Design review of a nanobody against a Desulfosarcina ABM domain protein

The target is an ABM domain-containing protein from Desulfosarcina, or possibly one domain of it. The site combines a helical face, neighbouring strands and a proline-rich loop. Every structure and binding effect described here is computed, not measured.

Target sequence: MITILFSVRVVDGKVEAFHEFAEQATPLSRADDGCLGYVFHQQKDDPRNFVLREQWRDKEALAEHIKHLIAVFGPPKPGEQLPASMTALCESFDLKFYNVIGD

Starting nanobody: QVQLAETGGGLVQPGGARTLSCAASESISSLYLMGWYRQAPGKPRELVAEISSDGTASYGDSLKGRFTISRDNAANTVNLQMNNLAPEDTALYYCNALEINPAGYKIYWGQGTQVTVSS

Co-folded model of the target and the binder:
Amino acid sequence: MITILFSVRVVDGKVEAFHEFAEQATPLSRADDGCLGYVFHQQKDDPRNFVLREQWRDKEALAEHIKHLIAVFGPPKPGEQLPASMTALCESFDLKFYNVIGD
Amino acid sequence: QVQLAETGGGLVQPGGARTLSCAASESISSLYLMGWYRQAPGKPRELVAEISSDGTASYGDSLKGRFTISRDNAANTVNLQMNNLAPEDTALYYCNALEINPAGYKIYWGQGTQVTVSS
């Protein structure tokens, strides 16, 4: 099982656009084979901050999801990991793999 | 940082054949998945073919069994043999690689090579 936390600080004035992106991406991602969880969260006291928690069965499921994101949202810029349309909304972001504690 | 360079594009007549080659700047033996995507003007980028590190290949649904992907770890290349080309195969063809390890994942793209099918 692969667990990813994707943390975002959205560009000032782009919060609504990012919220709409999250609403679009959620059903697409949950429909991908091997998606075990895909949930965006917005920080209560600072609405520019978001966290996506995603969980994938294995490398194959994650690879298929990455290909699906590129097909729908377009490719990353050279050297980047996420679609350029998505990162254009972000002032900063972080994406890391995590181990689950307390299984 | 892996760099990918495509070669083999150009103009080809309908019914013709072409081999595209993707050279990697580092060993491809550690890359989980390598492959080819294509994008025609005004269309989304679509998967053409991909091959895993264990040699398992898969193909996009639109190819009608005309394309073959192969991986040469000694040459650090991934090749796409395209047969019986038609005007609908006209597109910019991109080499792609996906590295997945315990620290995360990385996506590598080439700059693309144009294939144009015309009479």
């Amino acid at each position: 099982m692969i667990t990813i936390l994707f943390s975002v600080r959205v560009v000032d004035g782009k919060v609504e656009a990012f919220h709409e992106f999250a609403e679009q991406a959620t059903p697409l991602s949950r429909a991908d084979d091997g998606c075990l969880g895909y949930v965006f969260h917005q920080q209560k006291d600072d609405p520019r901050n978001f966290v996506l928690r995603e969980q994938w069965r294995d490398k194959e499921a994650l690879a298929e999801h990455i290909k699906h994101l590129i097909a729908v949202f377009g490719p990353p810029k050279p050297g980047e990991q996420l679609p350029a349309s998505m990162t254009a909304l972000c002032e900063s972001f972080d994406l890391k793999f995590y181990n689950v504690i307390g299984d | 940082q892996v760099q990918l360079a495509e070669t083999g594009g150009g103009l080809v007549q309908p019914g013709g054949a072409r081999t595209l080659s993707c050279a990697a700047s580092e060993s491809i033996s550690s890359l989980y998945l390598m492959g080819w995507y294509r994008q025609a003007p005004g269309k989304p980028r679509e998967l053409v073919a991909e091959i895993s590190s264990d040699g398992t290949a898969s193909y996009g649904d639109s190819l009608k069994g005309r394309f073959t992907i192969s991986r040469d770890n000694a040459a650090n290349t991934v090749n796409l043999q395209m047969n019986n080309l038609a005007p609908e195969d006209t597109a910019l063809y991109y080499c792609n690689a996906l590295e997945i390890n315990p620290a995360g994942y990385k996506i590598y793209w080439g700059q693309g090579t144009q294939v144009t099918v015309s009479s």

Numbering is sequential along each chain, not by an antibody scheme. Initially, binder Tyr32 in CDR1, Glu50 in CDR2, and Leu98 and Ile100 in CDR3 meet the target helix between Lys59 and Lys67. CDR3 residues 105 to 107 reach target Ile66, strand residue Phe97 and loop residue Gln81, while framework Arg45 and Trp109 rest on target Pro75 and Pro76. Each mutant is compared with its parent, the best design so far.

I107S ranks worse than the starting design. Binder Ile107 lies against target Ile66 and Gln81, hydrogen bonding to the latter through its backbone. The mutant cannot be placed reliably, so lost nonpolar contact in this version of CDR3 is only a possible cause.

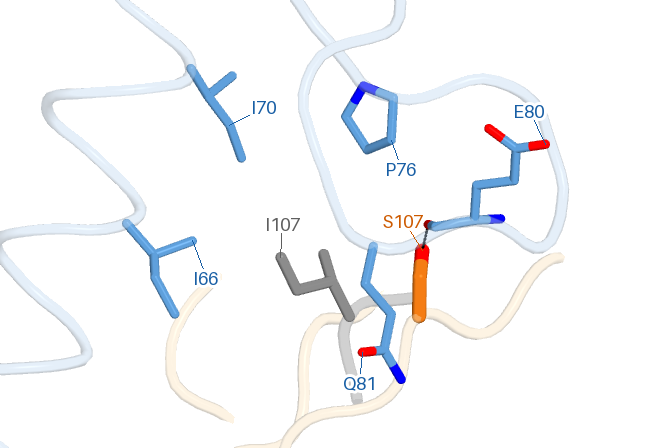
I107S near target Ile66, Ile70 and Gln81, with the old side chain gray, the new one orange and target residues blue. Only one of the repeated predictions is pictured each time, with dashes for its possible hydrogen bonds; some don't hold up in repeat predictions, and the text doesn't count them.

E50Y leaves the ranking about the same, and the parent stays. Binder Glu50 forms a salt bridge with target Lys67 but sits near the like-charged Glu64. Tyrosine keeps contact with Lys67 while removing both attraction and repulsion, which may cancel.

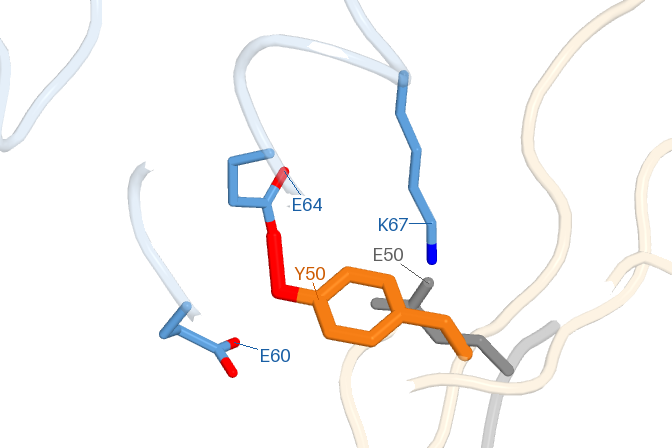
E50Y beside target Glu60, Glu64 and Lys67.

Y105R is expected to reduce affinity. The binder's tyrosine rests against target Ile66 and Phe97, a hydrophobic surface that probably suits a ring better than a flexible, charged side chain. The mutant's own placement is uncertain.

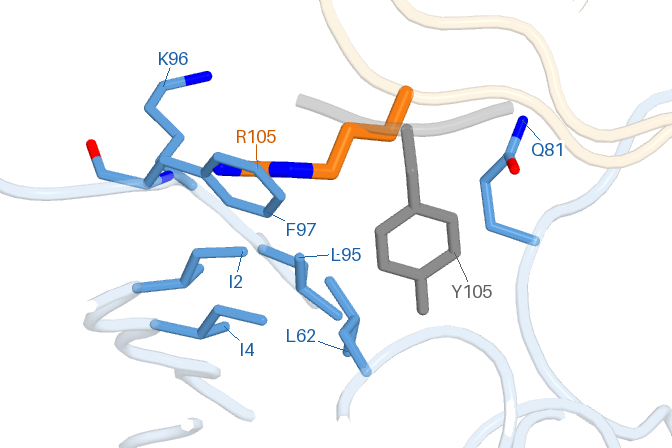
Y105R laid onto the parent's pose, near target Ile4, Leu62 and Phe97.

Together, L98G and I100V are predicted to destabilize the complex. Binder Leu98 covers target Ala63 and Ile66, and binder Ile100 meets target Lys59. Both replacements remove nonpolar bulk facing the helix, but the mutant has no dependable model and their effects cannot be separated.

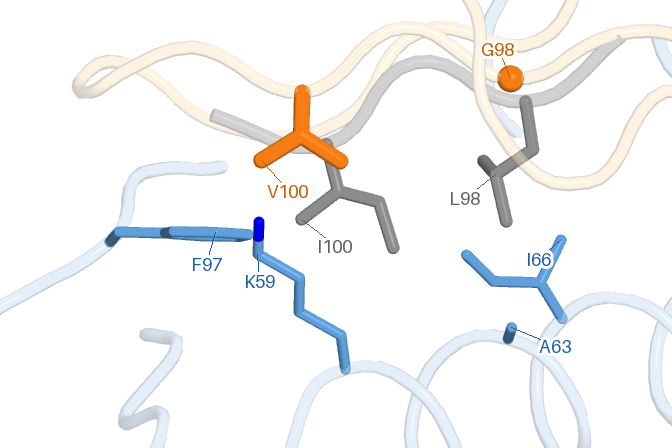
L98G and I100V laid onto the parent's pose, by target Lys59, Ala63 and Ile66.

With Y105K, the design ranks worse. Like arginine, lysine yields no trustworthy binding geometry, again suggesting that a positive charge is a poor substitute for the ring beside target Ile66 and Phe97.

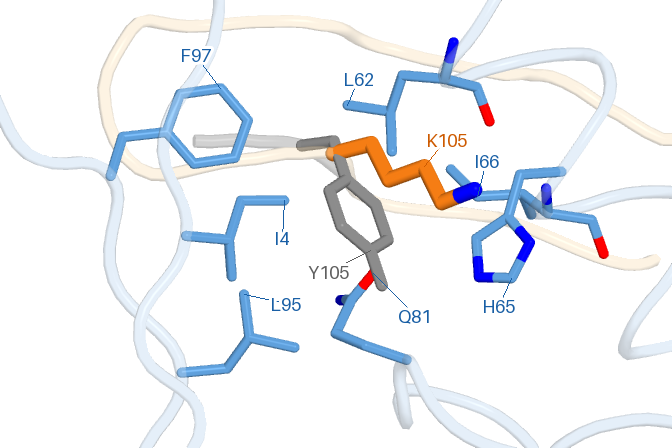
Y105K laid onto the parent's pose, near target Leu62, Ile66 and Phe97.

A103T, in CDR3, improves the modelled interface and is carried forward. Alanine has no consistent target contact, and threonine only grazes target Phe97. The gains appear elsewhere: binder Tyr37 reaches target Ile70, and binder Tyr105 leans on target Gln81 and hydrogen bonds to its backbone. The branched threonine may act by adjusting the loop's shape.

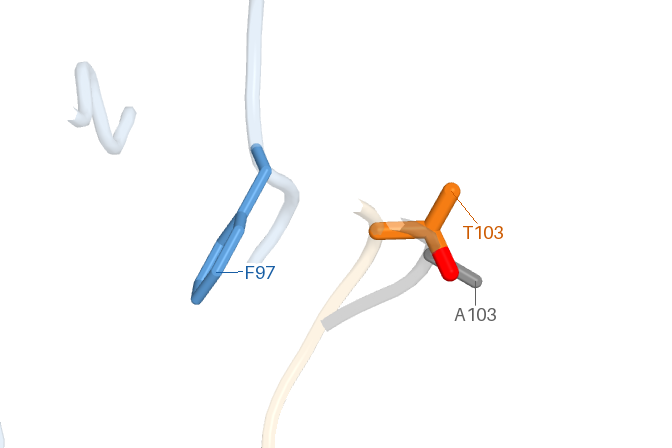
A103T next to target Phe97.

The pair Y32F and N101Q is expected to reduce affinity. Binder Tyr32 touches target Glu60 and Ala63, whereas phenylalanine holds no lasting contact. CDR3 position 101 remains at the edge of target Phe97. The missing hydroxyl may matter on this polar stretch of helix, though neither replacement is tested alone.

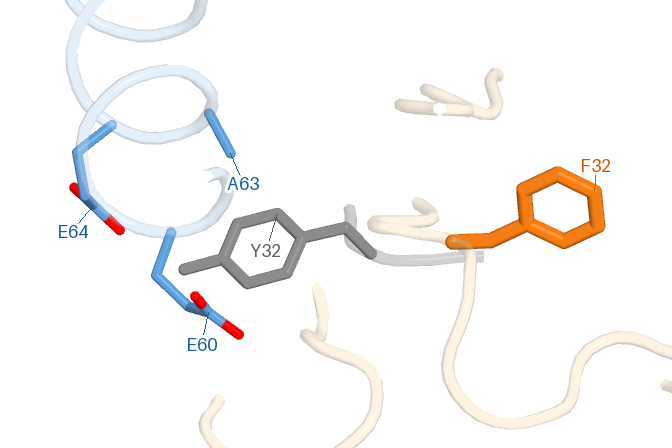
Y32F facing target Glu60, Ala63 and Glu64.

L33F with G104A leaves predicted affinity essentially unchanged, and neither is kept. In CDR1, Phe33 adds target Ala63 to the existing contact with Lys67, while CDR3 position 104 still only skims target Phe97. Extra contact does not necessarily bring a benefit.

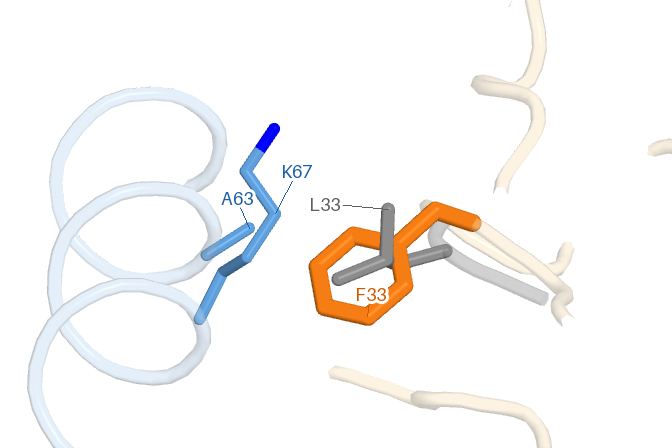
L33F beside target Ala63 and Lys67.

P102D with G104T is predicted to stabilize the complex, and this mutant becomes the parent. Binder Asp102, like the proline, hardly reaches target Phe97. Binder Thr104, however, settles against target Leu95 and Lys96 and hydrogen bonds to the Leu95 backbone. Binder Thr103 pairs backbone to backbone with target Phe97, and binder Ile100 and Tyr105 gain target Phe97 and Ile4 respectively. Some helix contacts, at target Glu60, Ala63 and Ile70, are lost. Closer engagement of the strands plausibly explains the gain, which belongs to the pair.

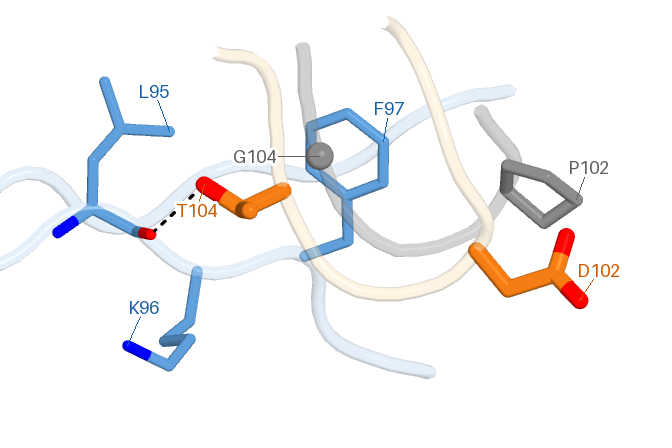
P102D and G104T along target Leu95, Lys96 and Phe97.

Combining K106G and I107S ranks far better, and both are carried forward. Glycine gives up most of the lysine's contact with target Gln81. Binder Ser107 sits against target Ile70 instead of Ile66 and makes a main-chain hydrogen bond with the Gln81 backbone. Binder Ile100 trades target Phe97 for Ala63 and Ile66, binder Thr104 now bonds to target Gln81, and the recently gained strand hydrogen bonds disappear. Since I107S alone ranks worse in the starting design, context matters. Glycine's flexibility may let the serine fit, although the intervening replacements could also contribute.

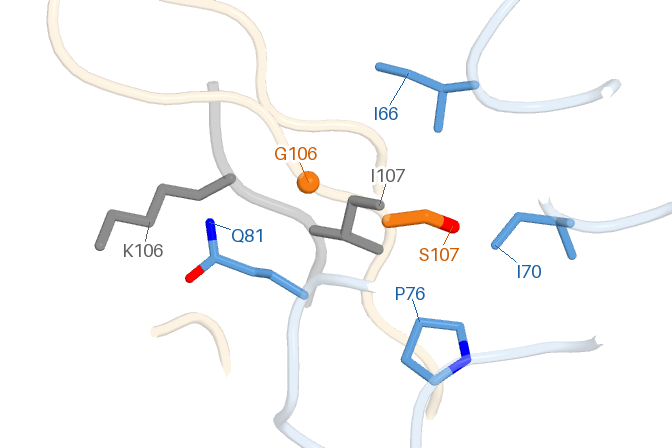
K106G and I107S near target Ile66, Ile70, Pro76 and Gln81.

With L98F, the modelled interface deteriorates. The ring retains target Ala63 and Ile66 and adds Lys67, but binder Ile100 loses target Ile66 while gaining a backbone hydrogen bond to Lys59. The altered shape may disturb how its neighbour fits the helix.

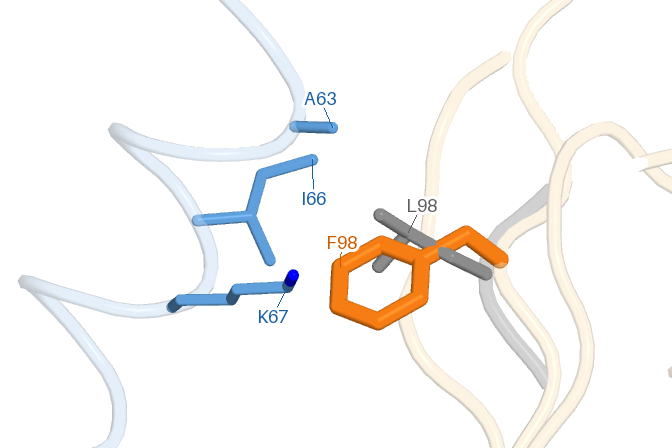
L98F against target Ala63, Ile66 and Lys67.

S107Y is expected to reduce affinity sharply. Tyrosine preserves the contact with target Ile70 and the backbone bond to Gln81, and adds Ile66, yet binder Tyr105 no longer nestles against target Glu54. Bulk here may displace CDR3, though these modest changes do not explain so large an effect.

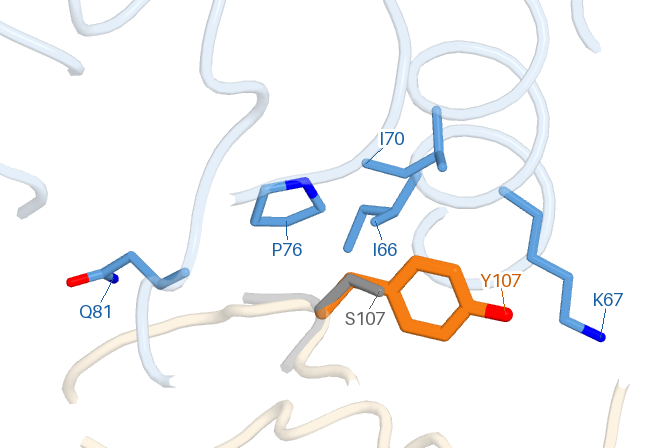
S107Y among target Ile66, Ile70 and Gln81.

The mutant carrying L98I and T104F ranks far worse. Binder Ile98 adds target Lys67, as phenylalanine does there, while binder Phe104 touches target Gln81 but lacks threonine's hydrogen bond. Binder Tyr105 loses its contact and hydrogen bond with target Glu54, binder Tyr108 leaves target Gly79, and binder Glu50 approaches target Glu64. Lost polar bonds and charge repulsion are plausible costs, but neither replacement can be singled out.

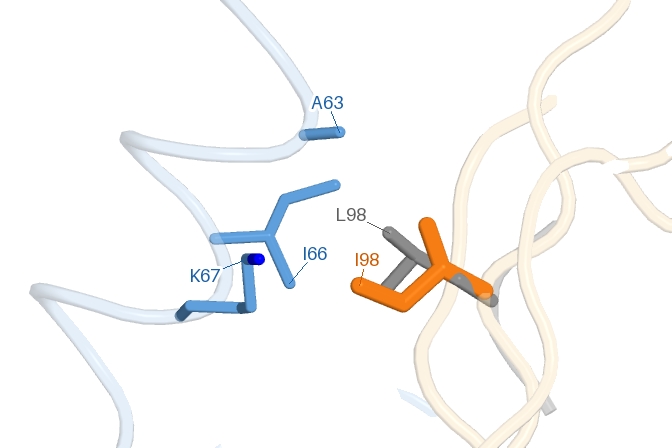
L98I against target Ala63, Ile66 and Lys67.

I100L is predicted to destabilize the complex. Both isomers contact target Lys59, Leu62 and Ala63, but leucine exchanges Ile66 for Phe97. Binder Asp102 gains a salt bridge with target Lys59, while binder Tyr105 loses packing with target Glu54. Isoleucine's branching seems to match the helix better.

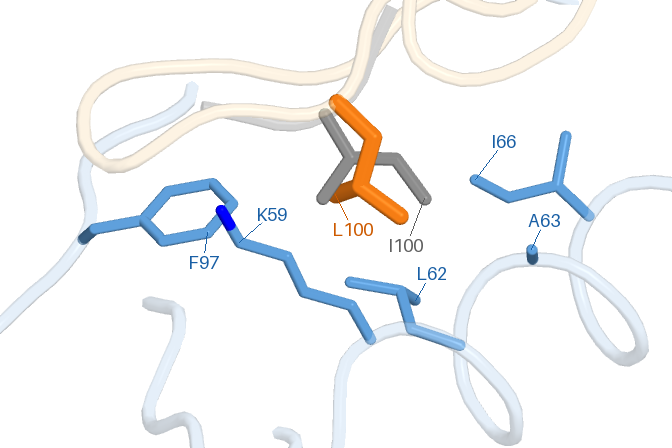
I100L among target Lys59, Leu62, Ile66 and Phe97.

When Y32H accompanies D102S, the modelled interface deteriorates. Binder His32 keeps target Lys59 but loses Ala63, and binder position 102 stays marginal to target Phe97. The smaller ring may cover the helix less well, although removing the aspartate's charge could also count.

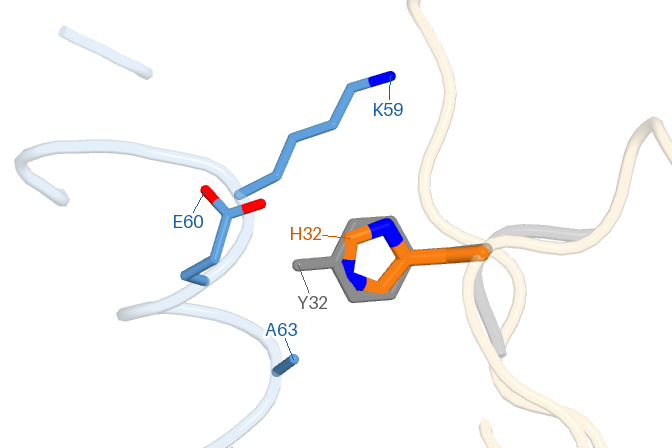
Y32H beside target Lys59, Glu60 and Ala63.

Y105H is expected to reduce affinity. Binder Tyr105 fills a pocket lined by target Ile4, Leu62, Ile66, Leu82, Leu95 and Phe97, and hydrogen bonds to Glu54. Histidine keeps the backbone bond to target Gln81 but loses Ile4, Leu82 and Glu54, probably because it is shorter and more polar.

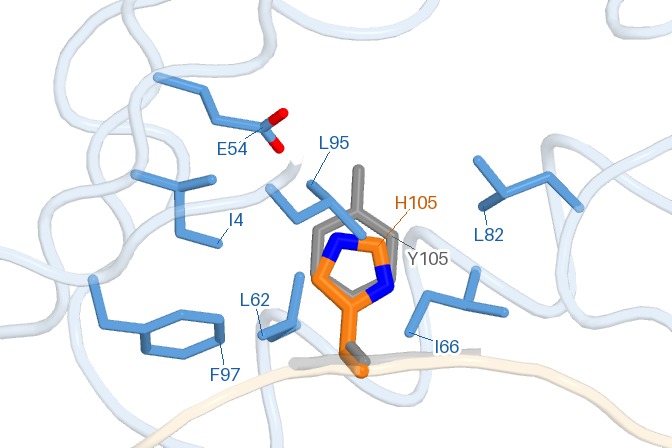
Y105H surrounded by target Ile4, Glu54, Leu82 and Phe97.

The best design carries P102D, A103T, G104T, K106G and I107S, all in CDR3. It ranks far better than the start, and its interface is predicted with confidence.

Final nanobody: QVQLAETGGGLVQPGGARTLSCAASESISSLYLMGWYRQAPGKPRELVAEISSDGTASYGDSLKGRFTISRDNAANTVNLQMNNLAPEDTALYYCNALEINDTTYGSYWGQGTQVTVSS

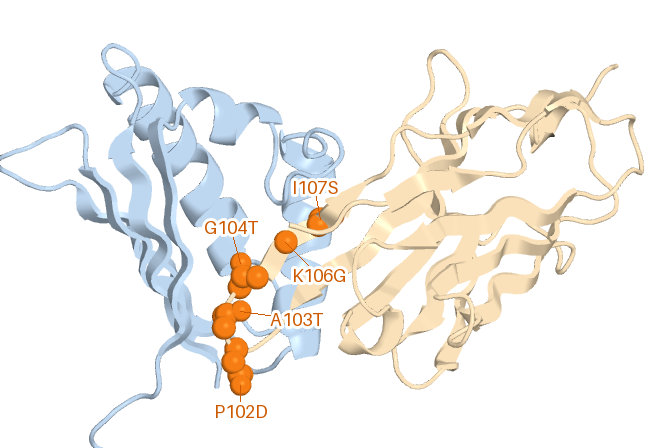
The final complex, with the target pale blue, the binder pale orange and side chains that differ from the start as orange spheres.

Against this target, the predictions favor tyrosine at binder position 105, filling the hydrophobic pocket between helix and strands and bonding to target Glu54. Along the helix they favor binder Leu98, Ile100 and, less certainly, Tyr32, while position 50 accepts glutamate or tyrosine. Around target Gln81 they favor small binder residues in combination: hydrogen-bonding Thr104, flexible Gly106 and compact Ser107, preceded by Asp102 and Thr103. Binder Tyr108 and framework Arg45, Trp109 and Gln111 cover the target loop, though none is varied. The predictions disfavor a positive charge or smaller ring at 105, shrinking or reshaping the aliphatic side chains at 98 and 100, and a bulky aromatic at 107, even where a replacement reaches more of the target.